# Fitting a minibinder to the flagellar protein FliL

How can one small protein complement a greasy helix, an exposed strand edge and a scattering of acidic side chains? This site on FliL, a flagellar protein from Gammaproteobacteria, presents all three to a 92-residue minibinder. Every structure and binding outcome here is computed rather than measured.

Target sequence: MKTRFLRLASACALVITLVSSSPAFAQAKDNYAYIGVEPEIVTNYIGASARKLGYIRVTIELMINNVDQLEIAEHHMPLLRATAIEILGAQTGDKVKSLTGREEIRRAILTALQTLMKEETGSEVVKDVIFTKYLYQS

Starting binder: SPDMDALQRLLRQLERALREASPDDELEIAIYEIAIKATKTAIGMVRNAEEQEERLKRKWGGRHIRIVLSDPEEAYVKIVIKAVSKFLILLS

The predicted pose of the binder on its target:
Amino acid sequence: MKTRFLRLASACALVITLVSSSPAFAQAKDNYAYIGVEPEIVTNYIGASARKLGYIRVTIELMINNVDQLEIAEHHMPLLRATAIEILGAQTGDKVKSLTGREEIRRAILTALQTLMKEETGSEVVKDVIFTKYLYQS
Amino acid sequence: SPDMDALQRLLRQLERALREASPDDELEIAIYEIAIKATKTAIGMVRNAEEQEERLKRKWGGRHIRIVLSDPEEAYVKIVIKAVSKFLILLS
Repeated sequence: MKTRFLRLASACALVITLVSSSPAFAQAKDNYAYIGVEPEIVTNYIGASARKLGYIRVTIELMINNVDQLEIAEHHMPLLRATAIEILGAQTGDKVKSLTGREEIRRAILTALQTLMKEETGSEVVKDVIFTKYLYQS
Repeated sequence: SPDMDALQRLLRQLERALREASPDDELEIAIYEIAIKATKTAIGMVRNAEEQEERLKRKWGGRHIRIVLSDPEEAYVKIVIKAVSKFLILLS
């Protein structure tokens, strides 16, 4: 009795859910794309003690608003990479080593790349910055 | 991909359920066919993204490029996986 009710309720829920969720629209051209900033960034950071130089090894992926903007992002990649390197190189060791500092650096890079792309192309192009590798040694 | 693997597993289970359904139970058959169609649609979305990614990787050899589903496509794929999985569990 309850088993039949559960089966009927489940079937109704399935049909309602699938029909209500109709793929009335999905546009492939609105897909996000990720592209790597290559090669890997290796640079020193500010605030290393006088006894030892600190360095950081970072691999960055850029989340691009849509696939159509991949070509313009690649065209500007040397500038985007140089800007990311400059921002990383300006950071203190305390900031580089903390989780909060890492997030602040990530957002600073994102904002800088968005500003740069908006000035160069009229569009921010970059939706997000992702650290796929973030290793430091001091 | 985990979503593709999940969708294909669900499709196999639905197709088995359809084969084992009584030919006289038109409602049960219709429910399975609706679920199969929705699952195949979701598979198509994931497959199309994978194919686009492969084409771009060939065009820009050596670049680390990934294509992900649009927000509506991702939502639909997740809904299908959840709803069909729940339905099949309650049938067992």

Each round mutates the binder and compares it with the parent, the best design so far.

## 1. V68→A

Problem: Should the V68→A variant bind worse than the parent?

Solution: No, it is predicted to bind about equally, so the parent stays. On the binder's strand, alanine gives up valine's packing against target Y32 and Y34 but keeps the backbone hydrogen bond to Y32, which needs no particular side chain.

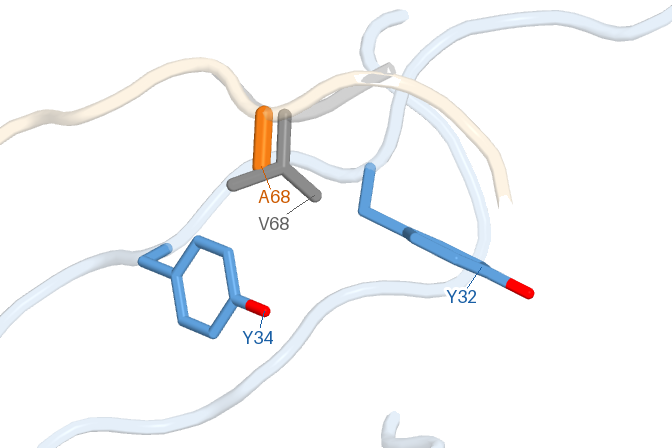
V68→A beside target Y32 and Y34, with the old side chain gray, the new one orange and target residues blue. The close-ups each come from a single predicted structure, whose polar contacts are dashed; only those that persist from model to model count as bonds in the text.

## 2. A35→I

Problem: Is there any binding benefit from A35→I?

Solution: Neither benefit nor harm is predicted, and alanine stays. In the binder's second helix, it only grazes target L14 and L18, whereas isoleucine rests against both and V15. Losses elsewhere, including binder D71's hydrogen bond to target Y32, may offset this hydrophobic gain.

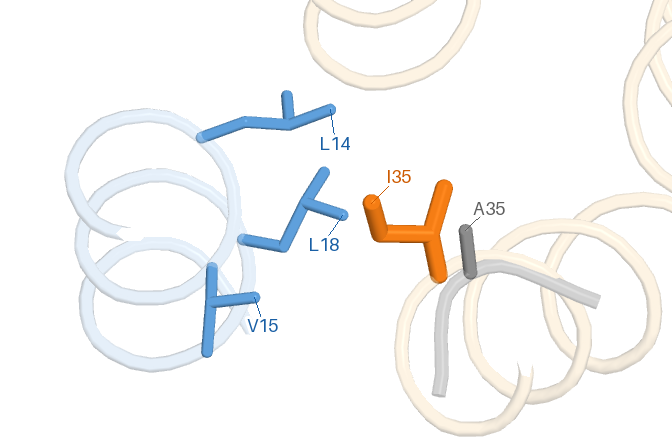
A35→I with target L14, V15 and L18.

## 3. D71→A

Problem: How does D71→A affect the favourability of binding?

Solution: In the model it is essentially unaffected, and the parent stands. Aspartate, in the binder's third helix, lies against target Y32 and hydrogen-bonds to it; alanine hardly reaches it. That bond may be worth little, or new salt bridges elsewhere may compensate.

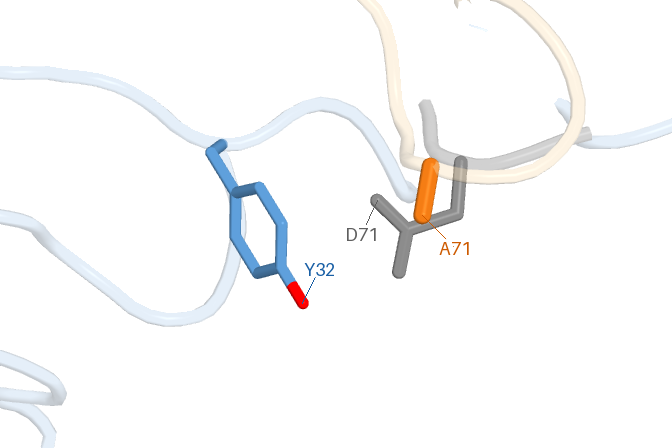
D71→A beside target Y32.

## 4. T41→M

Problem: Does T41→M hurt or help binding?

Solution: Neither, by prediction, so threonine remains. From the binder's second helix it sits against target P23, while methionine merely brushes S22 and P23. A longer side chain does not necessarily pack more closely.

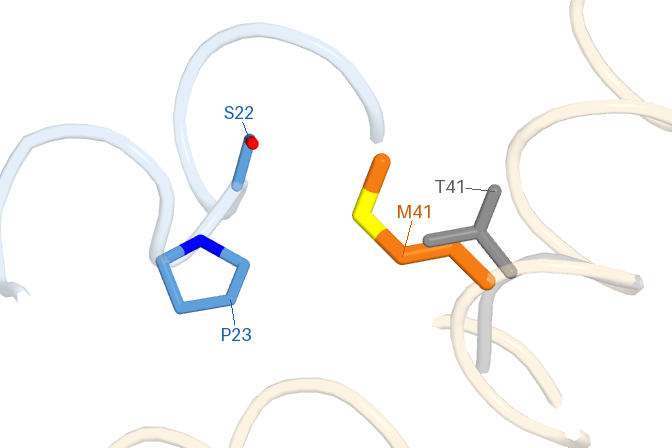
T41→M near target S22 and P23.

## 5. Q52→R

Problem: Could Q52→R cost the binder some grip?

Solution: No, the modelled grip stays as before, and so does the parent. Arginine keeps this second-helix position against target V67 and adds a hydrogen bond to target N31. Such a bond competes with water, which may explain the lack of gain.

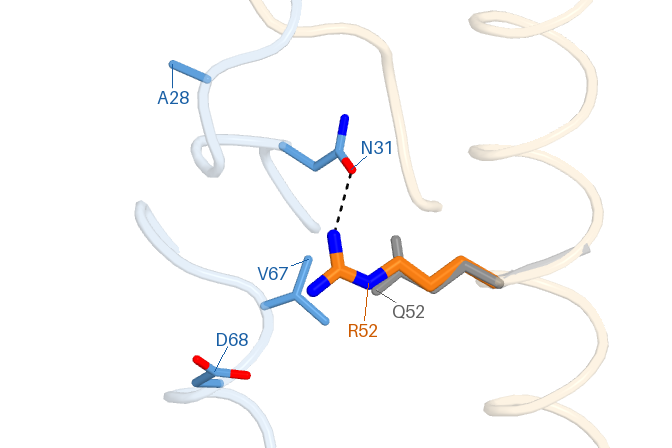
Q52→R among target A28, N31, V67 and D68.

## 6. I67→V/F87→I

Problem: Should we expect weaker binding from I67→V/F87→I?

Solution: No, predicted binding improves, and this variant becomes the parent. On the strand, binder residue 67 keeps touching target N31 and trades target A33 for target V67. In the third helix, isoleucine retains phenylalanine's contacts with target A11 and L14 but leaves S10.

Binder L27, E28 and I31 also gain contacts with target C12, R4 and V15, respectively. Smaller hydrophobic side chains may let the helices settle together, though neither mutation can be credited alone.

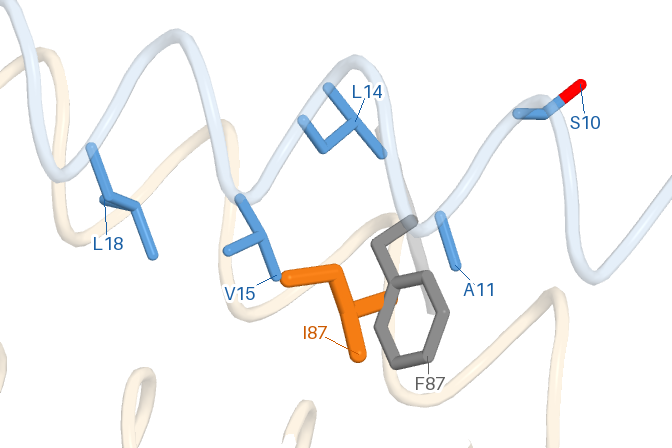
F87→I with target S10, A11, L14, V15 and L18.

## 7. Y76→T

Problem: Does Y76→T bring any binding benefit?

Solution: No benefit and no harm are computed, so tyrosine stays. Its ring, on the binder's third helix, covers target S21, S22 and P23, while threonine only skims S21 and P23. New packing between binder V84 and target L18 may make up the difference.

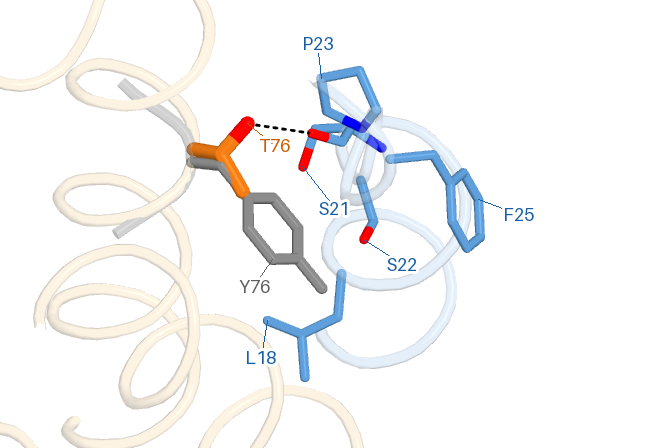
Y76→T near target S21, S22 and P23.

## 8. R63→Y/R66→Y

Problem: What happens to the favourability of binding with R63→Y/R66→Y?

Solution: It goes down in the prediction, and the pair is dropped. Binder R63, in a loop, forms salt bridges with target E38 and E74, and binder R66, on the strand, forms one with target E61. The tyrosines still hydrogen-bond to E74 and E61 but carry no charge. Lost charge pairing is a plausible cause, although this round cannot separate the positions.

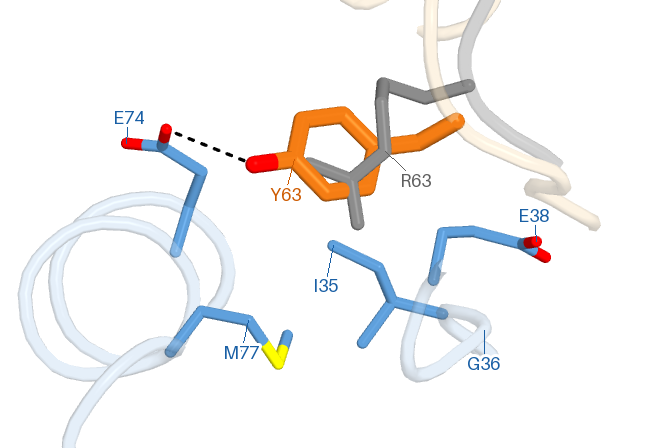
R63→Y among target I35, G36, E38, E74 and M77.

## 9. R66→L

Problem: Is R66→L a help or a hindrance?

Solution: It hurts predicted binding, so arginine stays. Leucine preserves both the backbone pairing and the packing with target Y34, but loses the salt bridge to target E61. A new hydrogen bond from binder H64 to that glutamate does not rescue it. As with tyrosine, neutral contacts seem a poor substitute for the charge.

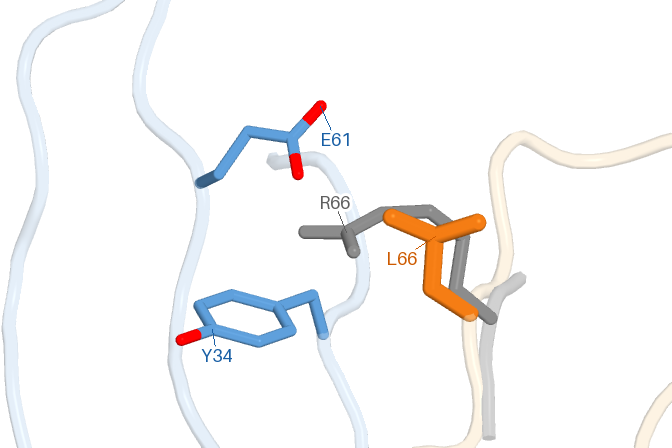
R66→L beside target Y34 and E61.

## 10. I79→Q

Problem: Could I79→Q loosen the binder's hold?

Solution: No, the computed hold is about the same, and the parent is kept. This third-helix position exchanges packing against target S21 for a hydrogen bond to it. The small, polar serine appears to accept either partner.

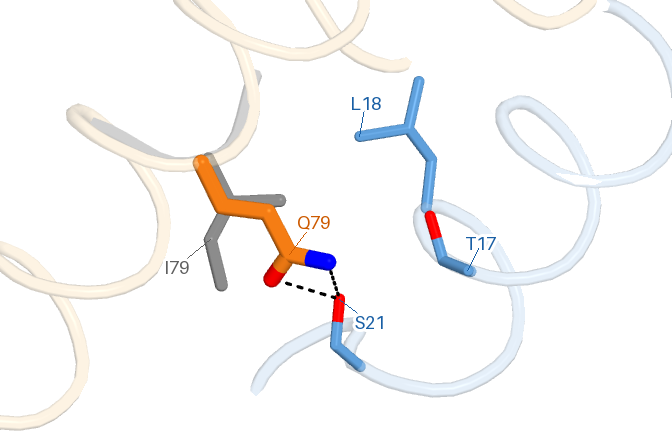
I79→Q with target T17, L18 and S21.

## 11. V68→A

Problem: Should V68→A, made on the present parent, weaken binding?

Solution: No, it is predicted to bind better and is carried forward. As in round 1, alanine keeps the backbone bond to target Y32 and sheds the packing against Y32 and Y34. Binder R63 also leaves target I35, so the contacts do not explain the gain. The parent now carries I67→V/F87→I, which suggests that the effect depends on the surrounding sequence.

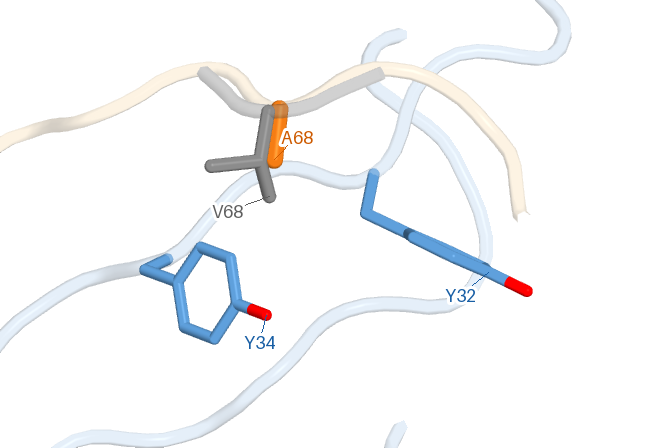
V68→A beside target Y32 and Y34.

## 12. E73→F

Problem: Is anything gained from E73→F?

Solution: Yes, there is a predicted benefit, and this becomes the parent. Glutamate, early in the binder's third helix, scarcely meets target N31. Phenylalanine spreads across target P23, A26, Q27 and A28, while neighbouring binder S70 and P72 gain contacts too. The ring probably buries nonpolar surface that a charged side chain leaves unused.

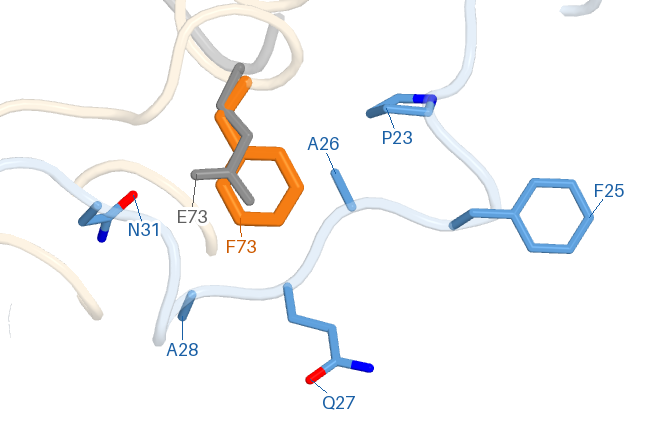
E73→F among target P23, A26, Q27, A28 and N31.

## 13. V67→M/L90→A

Problem: How does the favourability of binding respond to V67→M/L90→A?

Solution: It falls sharply in the model, and both mutations are discarded. Methionine on the binder's strand touches target N31, Y32 and A33 as well as target V67. Alanine, late in the third helix, keeps a backbone hydrogen bond to target R7 but loses leucine's packing against R7, S10 and A11. Crowding at the strand, lost helix packing or both could be responsible.

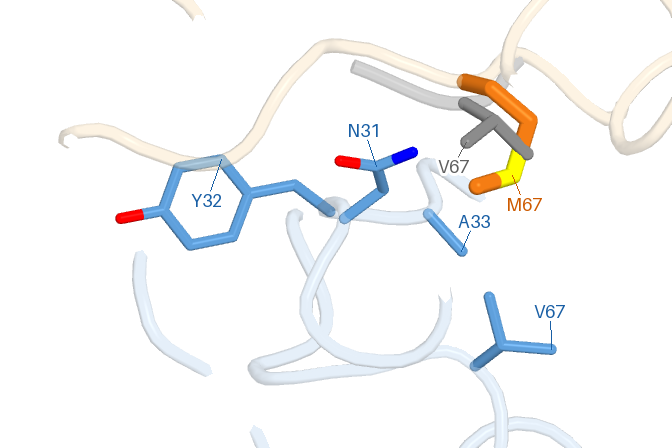
V67→M with target N31, Y32, A33 and V67.

## 14. D25→E/S70→W

Problem: Does D25→E/S70→W help or hurt?

Solution: It is predicted to hurt, so the parent stays. Both positions lie in binder loops. Aspartate's salt bridge to target R4 disappears with glutamate, despite the identical charge. Tryptophan keeps the backbone bond to target N31 but leans on K29 and Y32 instead of D30. Either loop may need its shorter side chain.

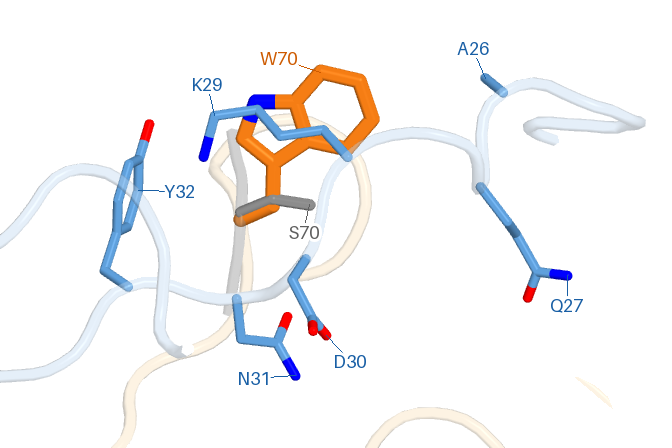
S70→W near target K29, D30, N31 and Y32.

## 15. Y76→I

Problem: Might Y76→I cost some grip on the target?

Solution: Yes, the modelled grip loosens greatly, and tyrosine is retained. Isoleucine touches target P23 but loses S21 and S22, while binder S70 and P72 lose packing against target D30 and A26. Threonine is tolerated in round 7, so losing the ring is not a sufficient explanation. Tyrosine may matter more alongside binder F73, or isoleucine may fit particularly badly.

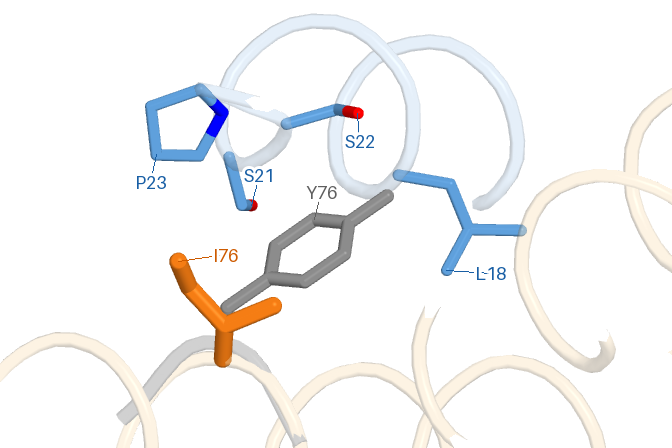
Y76→I with target L18, S21, S22 and P23.

## 16. R63→E

Problem: Should the R63→E variant bind less well than the parent?

Solution: No, expected binding is about the same, and the parent stands. Arginine touches target I35, hydrogen-bonds to the G36 backbone and pairs with E74; glutamate makes no lasting contact. These loop interactions appear dispensable here, which points toward binder position 66 as the cause of round 8's loss.

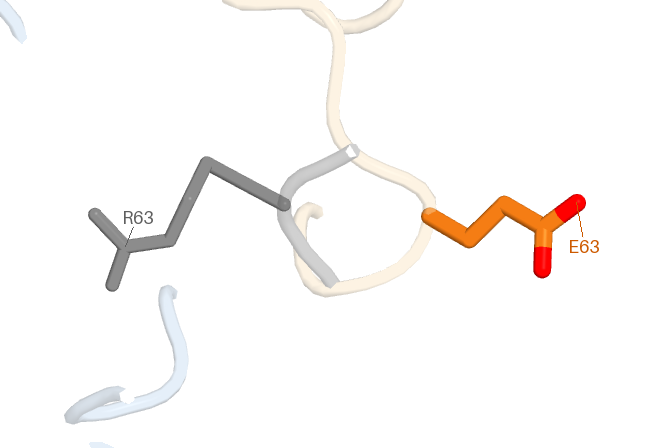
R63→E, with the old binder laid onto the new pose and no target residue close enough to draw.

## 17. A83→V

Problem: Does binding benefit from A83→V?

Solution: No benefit or harm is predicted, so alanine stays. Both side chains reach target L14 and L18 from the binder's third helix. The patch seems to have room for valine without rewarding it.

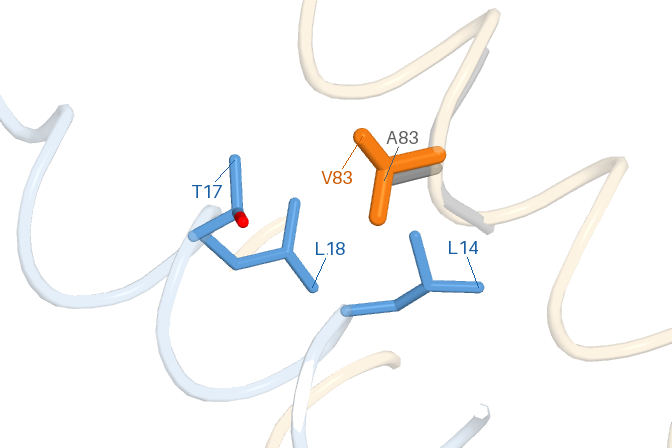
A83→V beside target L14, T17 and L18.

## What this target wants from a binder

The best design comes from round 12. It carries I67→V/V68→A/E73→F/F87→I and is predicted to bind far better than the start.

Final binder: SPDMDALQRLLRQLERALREASPDDELEIAIYEIAIKATKTAIGMVRNAEEQEERLKRKWGGRHIRVALSDPFEAYVKIVIKAVSKILILLS

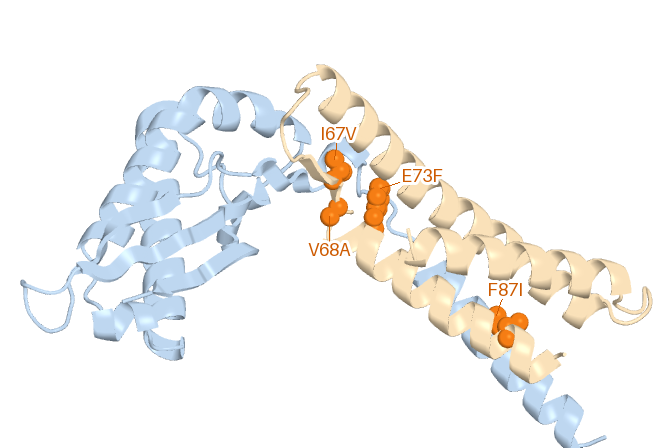
The final complex, with the target pale blue, the binder pale orange and side chains that differ from the start as orange spheres.

Along the target's greasy helix, the predictions favour aliphatic side chains, with binder I31, I87 and L90 among those forming the interface. At the strand edge, they favour backbone pairing through binder positions 64, 66 and 68, small side chains at 67 and 68, and a positive R66 facing target E61. Over the target's S21 to A28 stretch, they favour the aromatic binder residues F73 and Y76.

The predictions argue against neutral replacements for binder R66, against Y76→I, and against the pairs V67→M/L90→A and D25→E/S70→W. Extra bulk at binder positions 35, 41 and 83 brings no computed gain, and added contacts alone are an unreliable guide to a better design.